A site that mixes carboxylates with exposed hydrophobic side chains poses a chemical problem: a binder has to cover the greasy patches without stranding charged groups away from water. Here that site spans helices, strands and loops of a response regulator receiver domain-containing protein, and the binder is a nanobody.

Target sequence: MYYSCAIVDDEQHAIDVLLDYIEDTHFLRLADAFDNPVDALKTISAGDQIDFLFLDIDMDGMKGTELSQHLRSKARFVIYASSHLENEVRRIDSNFECYLGKPISMKRFTGTIDKLLRLNNLPMNN

Starting nanobody: QVQLVETGGGLVQPGGSLRLSCTASGFTSPYASSTWYRQAPGKQRELVAVIYNYRGKTNYTDSVRGRFTISRDNTKNMVYLQMNSLKPEDTAVYYCNVSLGSSWGQGTQVTVSS

This is the structural model for those sequences.
Amino acid sequence: MYYSCAIVDDEQHAIDVLLDYIEDTHFLRLADAFDNPVDALKTISAGDQIDFLFLDIDMDGMKGTELSQHLRSKARFVIYASSHLENEVRRIDSNFECYLGKPISMKRFTGTIDKLLRLNNLPMNN
Amino acid sequence: QVQLVETGGGLVQPGGSLRLSCTASGFTSPYASSTWYRQAPGKQRELVAVIYNYRGKTNYTDSVRGRFTISRDNTKNMVYLQMNSLKPEDTAVYYCNVSLGSSWGQGTQVTVSS
């Protein structure tokens, strides 16, 4: 059993970090990643539901908070991945669900995923 | 939109081998993973194997680990599933998926008869 993941971040290195962590997490599967929020919107809207959507906040063309509102029905969990402090993110989006501060360690990544699954009574090995 | 065609299924005896192929037409993201799923009658579709585009890393569900091998040929836009030491419980329709926005294909039937 695997939870599907998607990444939207206009920085290549940020995408690569999360790709590595997802690959190393046995109950996760990366479905796709996007360096362009417009492409992400089109593709994710047309596809099956995903479990974890990782969004950068400051992207050219569309903010991650705006993208999140359009994709809410397509993602079980939205996680902001940002270099902003968490309090700054909450000021930008009062609808904040979960936060990963850059730079993201494997420990913080895993802890956030485990917390979301535990709080929602979801298994890690279904 | 990516179009998918699965081939290579058939009837085999237990212990036999099959090689499934998935032809993808259209553009796929360099970050997309390629995946094989299967669905037995009356059961939910389950993930079998995944291969990641950017490094070629693979992962498998436990019931097929060591028996099945996923691979990809980027020059032909093809994904393969080599299935060895087949068991009756491997009987299912097999589907590939190569991106979030792709349509599901018709799949290819694998039947392992005792």

All structures and binding outcomes here are computed, and none is measured. Numbering is sequential along each chain, with no antibody scheme. Every substitution is in the nanobody, and each variant is built from and compared with the current lead, initially the starting design.

## Two CDR1 serines

What happens when S29N and S33K enlarge both serines? Predicted affinity falls sharply. In the current lead, Ser29 hydrogen-bonds to target Asp32, and Ser33 to the backbone of target Leu30 and Ala31. The variant cannot be placed reliably. Lysine may be too long to sit against that backbone, though either substitution could be responsible.

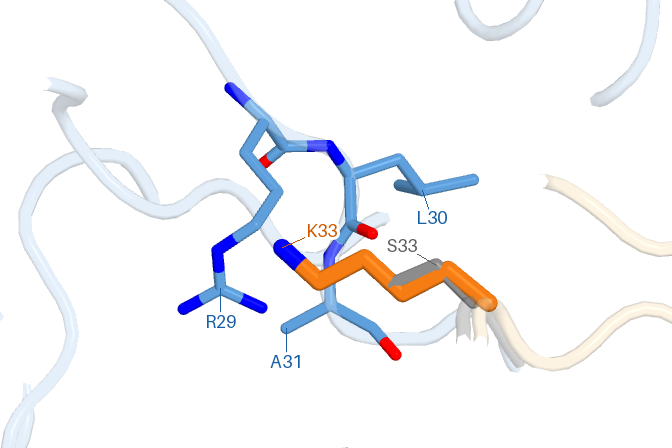
S33K overlaid on the earlier pose, with the old side chain gray, the new one orange and target Arg29, Leu30 and Ala31 blue. In every panel, a dashed line is a polar contact in that particular model; the text goes by what most predictions agree on, which may be fewer bonds.

## Branching at position 32

How does A32I in CDR1 fare? Predicted affinity is essentially unchanged, and the starting design stays. Binder Ala32 only grazes target Ala31 and Asp32. With isoleucine the nanobody docks differently, and the larger side chain finds no lasting partner.

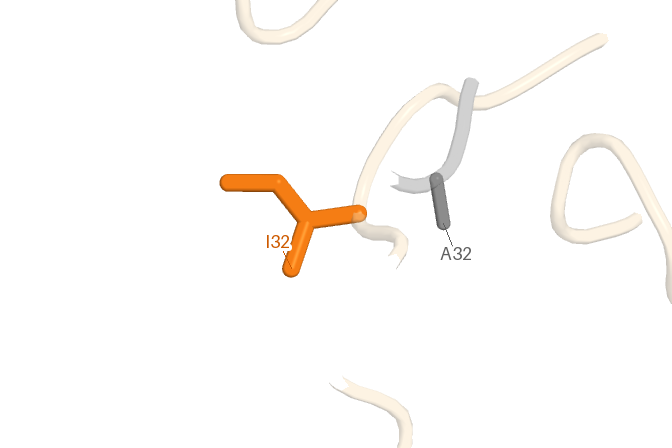
A32I, with the old binder overlaid on the new pose.

## Basic residues in two loops

What do P30K in CDR1 and K57R in CDR2 do together? They are expected to enhance affinity, and both are carried forward. Binder Pro30 has no steady partner, whereas Lys30 brushes target Gln12 and Asp35. Arg57 retains the old lysine's contact with target Glu23 and salt bridge to Asp24. Added positive charge plausibly suits this acidic surface, but neighboring contacts also rearrange, and neither substitution is tested alone.

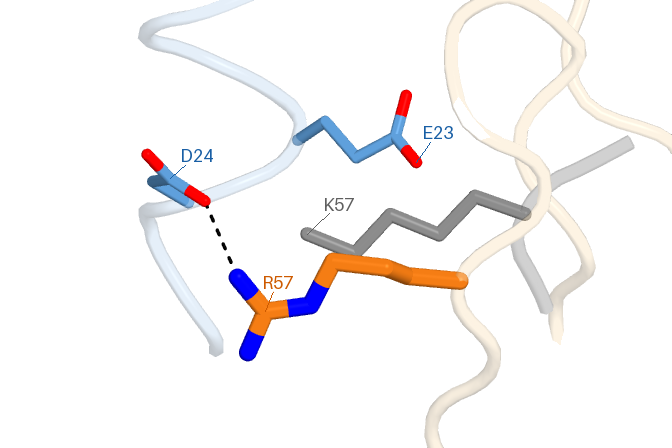
K57R beside target Glu23 and Asp24.

## A pair of tyrosines

What follows from Y31L in CDR1 with Y54R in CDR2? The variant is a poorer predicted binder. Binder Tyr31 hydrogen-bonds to target Gln12 and rests against Ile15, Leu19 and Ala33, and leucine keeps none of this. Arg54 gains a salt bridge to target Asp20 but gives up the tyrosine's contact with Leu19. The new charge pair apparently cannot repay the lost aromatic packing.

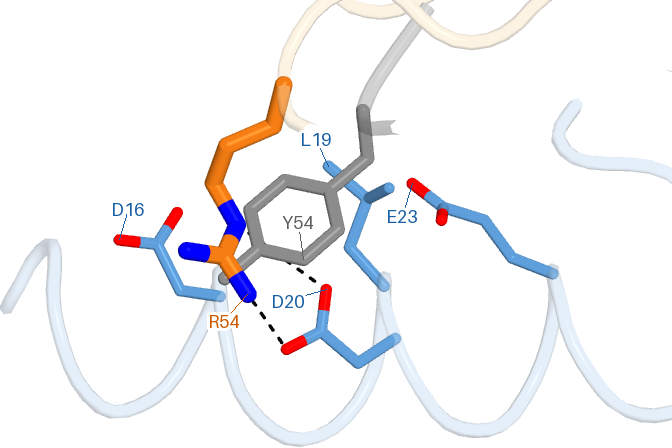
Y54R with target Asp16, Leu19, Asp20 and Glu23.

## Positions 54 and 99

How do Y54F and the CDR3 substitution S99M, each removing a hydroxyl, affect the design? They are predicted to impair binding severely. Binder Tyr54 lies against target Asp16, Leu19 and Asp20, while Ser99 skims target Ala31 and Asp32. No dependable arrangement emerges for the variant, so contacts cannot show whether lost polarity or added bulk matters more.

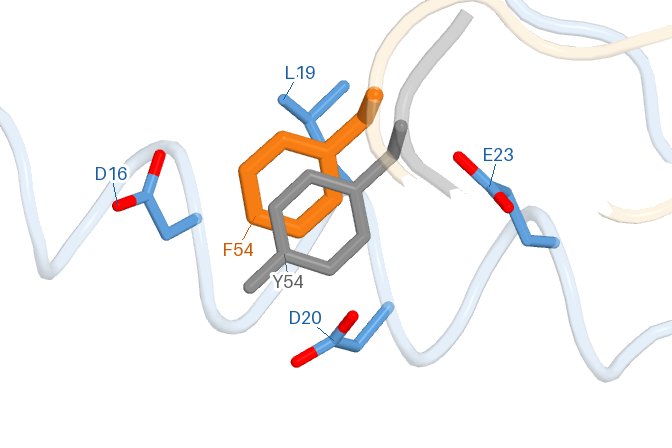
Y54F with target Asp16, Leu19, Asp20 and Glu23.

## Positions 56 and 99

What comes of G56R in CDR2 with S99T? Predicted affinity falls. The backbone of binder Gly56 hydrogen-bonds to target Glu23, but Arg56 holds no steady contact despite its complementary charge. Thr99 stays marginal, near target Asp32 and Thr43. Glycine may permit a loop shape that arginine disfavors, although branching at 99 could also contribute.

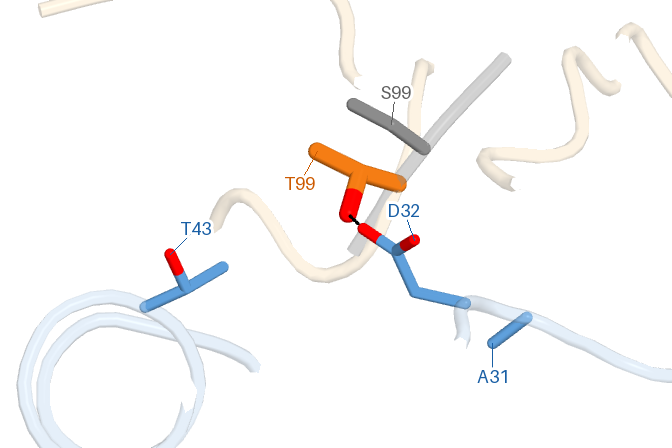
S99T near target Ala31, Asp32 and Thr43.

## Glycine and lysine

Where does A32G with Y54K take the design? The pair is expected to reduce affinity. Binder Ala32 sits against target Asp32 in the current lead, and glycine leaves only glancing contacts. Lys54 forms a salt bridge to target Asp16 but loses the ring's contacts with Leu19 and Asp20. As with arginine, charge seems an incomplete replacement for a broad ring.

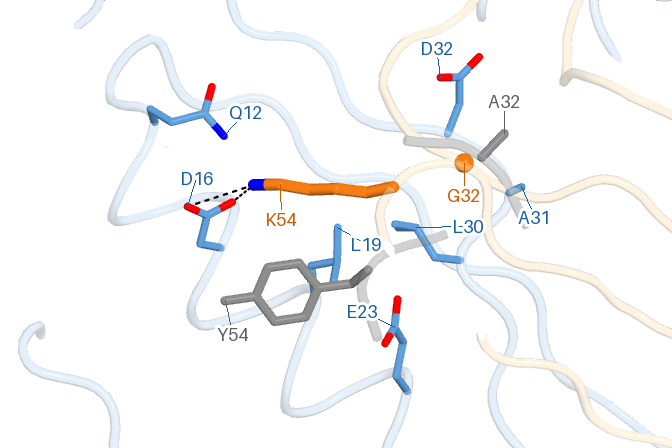
Y54K and A32G among target residues including Asp16, Leu19, Ala31 and Asp32.

## Isoleucine and serine

What is the effect of Y31I with R55S in CDR2? This is a far poorer predicted binder, with no trustworthy docking arrangement. The substitutions remove both the Tyr31 ring and the Arg55 side chain that forms salt bridges to target Asp20 and Asp24. Losing packing and charge pairing at once probably leaves too little to orient the loops.

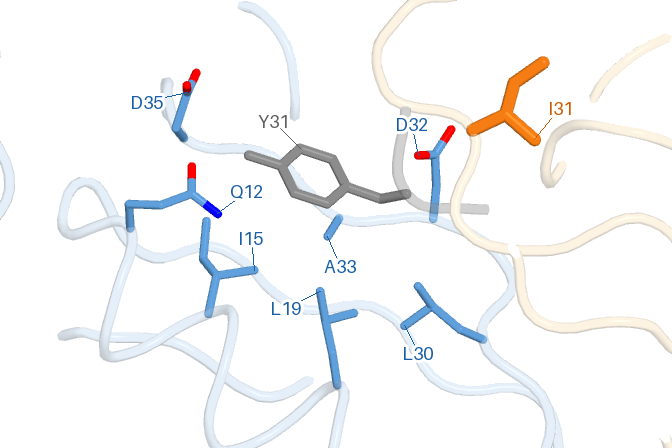
Y31I overlaid on the earlier pose, near target Gln12, Ile15, Leu19 and Ala33.

## Neighbors in CDR3

How does the design respond to S99M and L100P? Predicted affinity drops. Binder Leu100 nestles against target Ala31, Asp32, Ile44 and Ile50 and shares a backbone hydrogen bond with Ala31. Proline, shorter and lacking a backbone NH, makes only faint contact. Met99 reaches target Arg29 and Ala31 and the nanobody shifts, but the new contacts seem not to replace the leucine's.

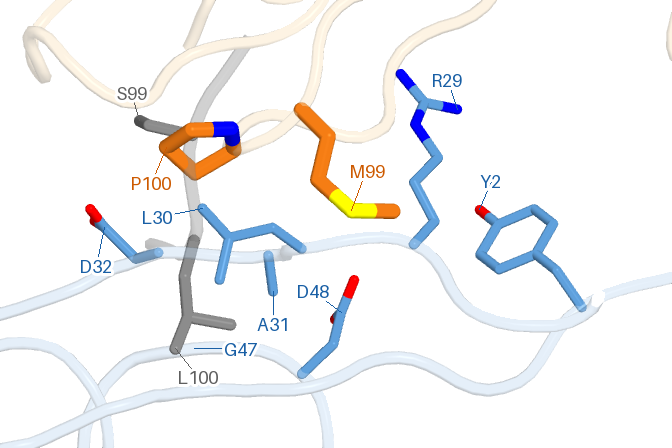
L100P and S99M near target Arg29, Ala31, Asp32 and Asp48.

## Smaller side chains at 52 and 99

What do Y52L in CDR2 and S99G bring? Predicted affinity rises, and both join the current lead. Binder Tyr52 contacts target Ile22, Glu23, Leu28 and Arg29, whereas Leu52 settles against target Leu19 and Leu30, a natural hydrophobic match. Gly99 remains peripheral. Elsewhere, binder Tyr54 gains a hydrogen bond to target Gln12, and the backbone of binder Ala32 gains one to target Asp32. The smaller residues may let the loops seat better, though their separate shares are unknown.

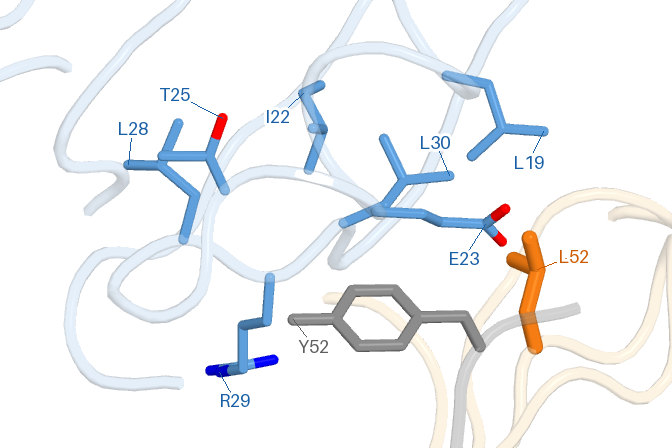
Y52L among target Leu19, Ile22, Glu23, Leu28, Arg29 and Leu30.

## An amide at 101

Does G101N in CDR3 alter the picture? It is predicted to improve binding and is kept. Both glycine and asparagine only graze target Asp48, so direct contacts do not explain the gain. Binder Lys30 acquires a hydrogen bond to target Gln12 while binder Ser102 loses one to the backbone of target Ala46, suggesting an indirect effect.

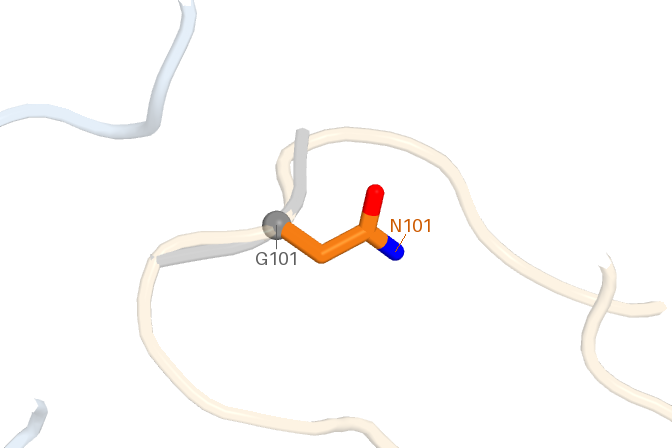
G101N in close-up, with no target residue near enough to be drawn.

## Positions 32 and 99

What happens with A32G and G99S? Predicted affinity holds about level, and neither is adopted. Binder Gly32 preserves the backbone hydrogen bond to target Asp32, and Ser99 adds a bond to the same residue. Those contacts may be offset as binder Arg55 loses its salt bridge to target Glu23 and Leu100 parts from target Asp32 and Phe34.

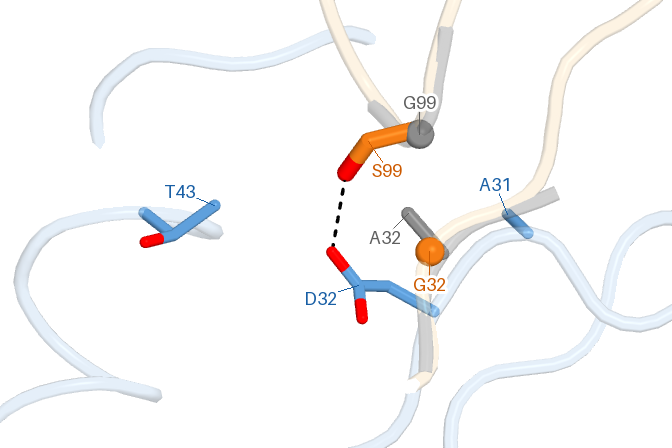
G99S and A32G with target Ala31, Asp32 and Thr43.

## Proline in CDR1

What does Y31P do on its own? It is expected to reduce affinity greatly. The tyrosine's contacts with target Gln12, Ile15 and Ala33 vanish, the nanobody shifts, and binder Ser29, Lys30 and Ser33 lose hydrogen bonds. Proline probably distorts the loop as well as removing the ring.

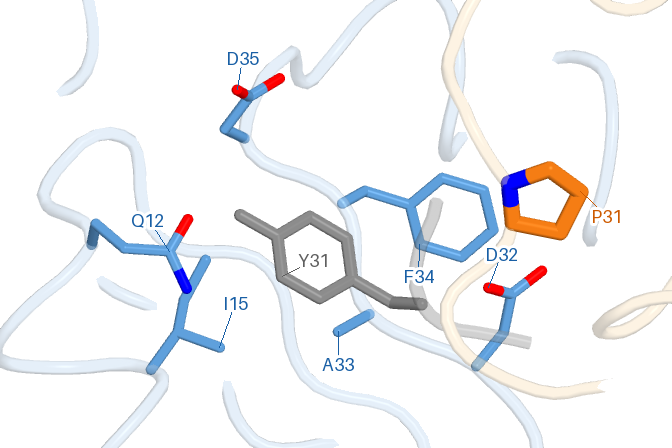
Y31P near target Gln12, Ile15, Asp32 and Ala33.

## Larger side chains in CDR3

How do L100F and S102T perform? They make a poorer predicted binder. Phe100 keeps most of the leucine's partners, trading target Ile44 for Ala6 and Gly47, and Thr102 touches target Gly47 as well as Asp48. Meanwhile, framework Tyr37 loses its hydrogen bond to target Arg29. The extra bulk may disturb the fit, even though it touches more of the target.

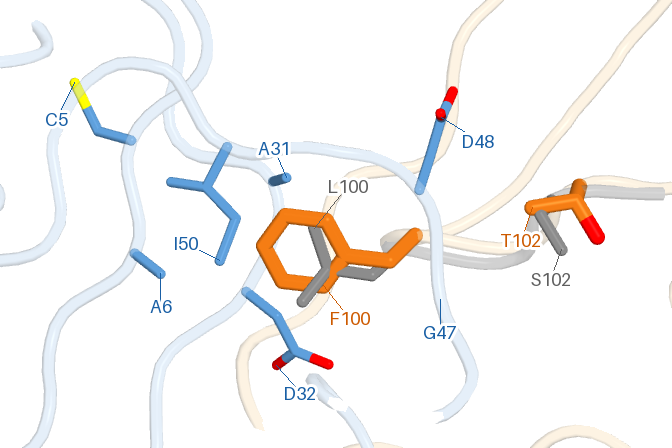
L100F and S102T near target Ala6, Ala31, Gly47, Asp48 and Ile50.

## A carboxylate at 101

What changes when N101D turns the amide into an acid? Predicted affinity falls. Either side chain makes only slight contact with target Asp48, but the variant loses the hydrogen bond from Lys30 and the packing from Tyr31 to target Gln12. Because the shape hardly changes, repulsion from the acidic target is a reasonable inference.

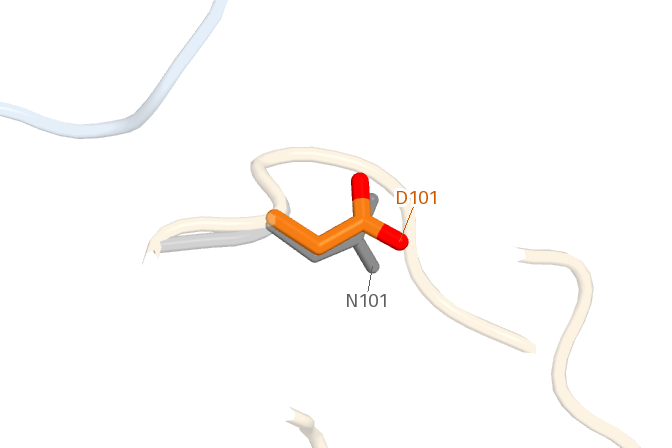
N101D in close-up, with no target residue near enough to be drawn.

## Positions 55 and 102

What results from R55Y with S102K? Predicted affinity is about the same, so the current lead stays. Tyr55 exchanges the arginine's salt bridges to target Asp20 and Glu23 for hydrogen bonds to Gln12 and Asp16, which binder Tyr54 then loses. Lys102 lies against target Gly47 and Asp48 but approaches the like charge of target Lys74. Gains and losses appear to cancel.

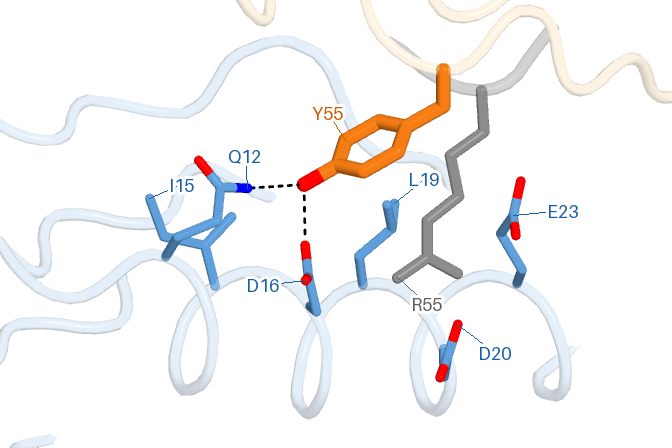
R55Y among target Gln12, Asp16, Leu19, Asp20 and Glu23.

## Exchanging polarity

How does S33L with L100Q turn out? The pair is predicted to impair binding heavily. Leu33 leans on target Arg29 and Leu30 but lacks the serine's hydrogen bonds to the target backbone. Gln100 retains contact with target Ala31, Asp48 and Ile50 while losing Asp32, Phe34 and Ile44. Each seems mismatched, with a hydrocarbon facing polar backbone and an amide facing a hydrophobic patch.

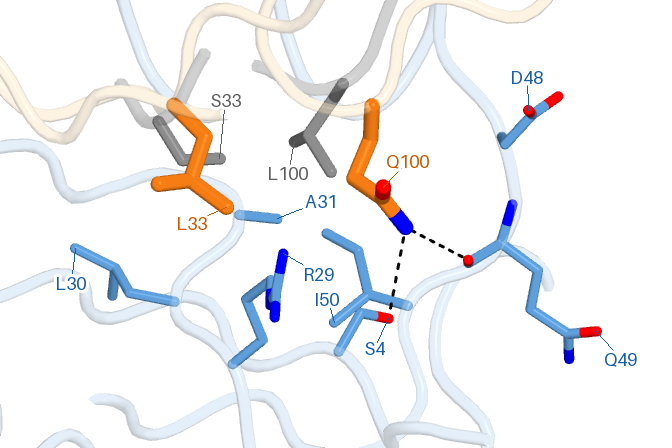
L100Q and S33L near target Arg29, Leu30, Ala31, Asp48 and Ile50.

## Phenylalanine and isoleucine

What do Y31F and R55I produce? Predicted affinity falls steeply, and the variant has no reliable placement. Phenylalanine lacks the hydroxyl available to bond with target Gln12, and isoleucine cannot form salt bridges to target Asp20 and Glu23. Both losses may matter, but the pairing does not separate them.

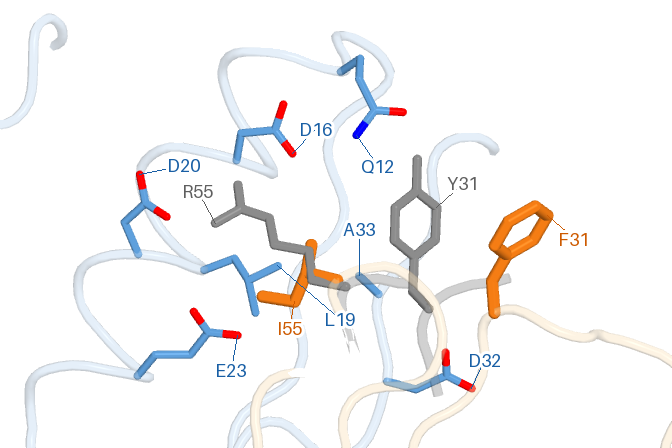
Y31F and R55I overlaid on the earlier pose, near target Gln12, Leu19, Asp20 and Glu23.

## What the predictions favor

The best design overall carries P30K, Y52L, K57R, S99G and G101N. It is a far better predicted binder than the start, and its interface is modelled with confidence.

Final nanobody: QVQLVETGGGLVQPGGSLRLSCTASGFTSKYASSTWYRQAPGKQRELVAVILNYRGRTNYTDSVRGRFTISRDNTKNMVYLQMNSLKPEDTAVYYCNVGLNSSWGQGTQVTVSS

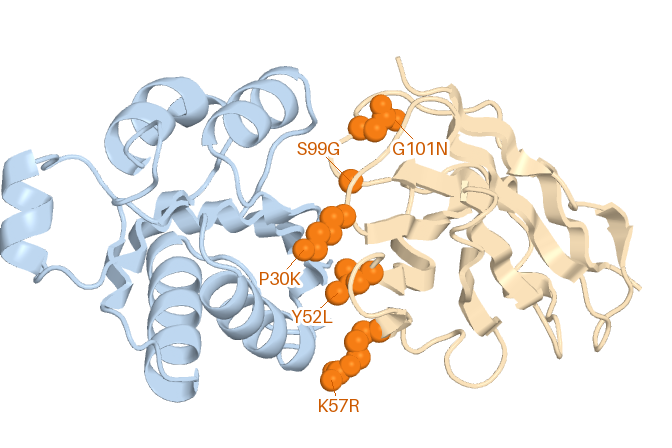
The final complex, with the target pale blue, the binder pale orange and side chains that differ from the start as orange spheres.

In CDR1, the predictions favor Tyr31, which combines a hydrogen bond to target Gln12 with packing against Ile15 and Ala33, and a small, polar Ser33 against the target backbone. In CDR2, they favor Leu52 beside target Leu30 and Tyr54 spanning target Gln12, Asp16 and Leu19. Binder Arg55 and Arg57 complement the acidic helix, although tyrosine at 55 is tolerated alongside S102K. In CDR3, the preference is for aliphatic Leu100 against target Phe34, Ile44 and Ile50, with a small residue at 99 and neutral asparagine at 101.

The predictions disfavor proline at 31 and aspartate at 101, each tested alone. Paired substitutions also argue, less directly, against enlarging Ser33 or Gly56 and against replacing Tyr31, Tyr54 or Leu100. Positive charge appears to suit this acidic target best where it leaves existing packing and backbone hydrogen bonding largely intact.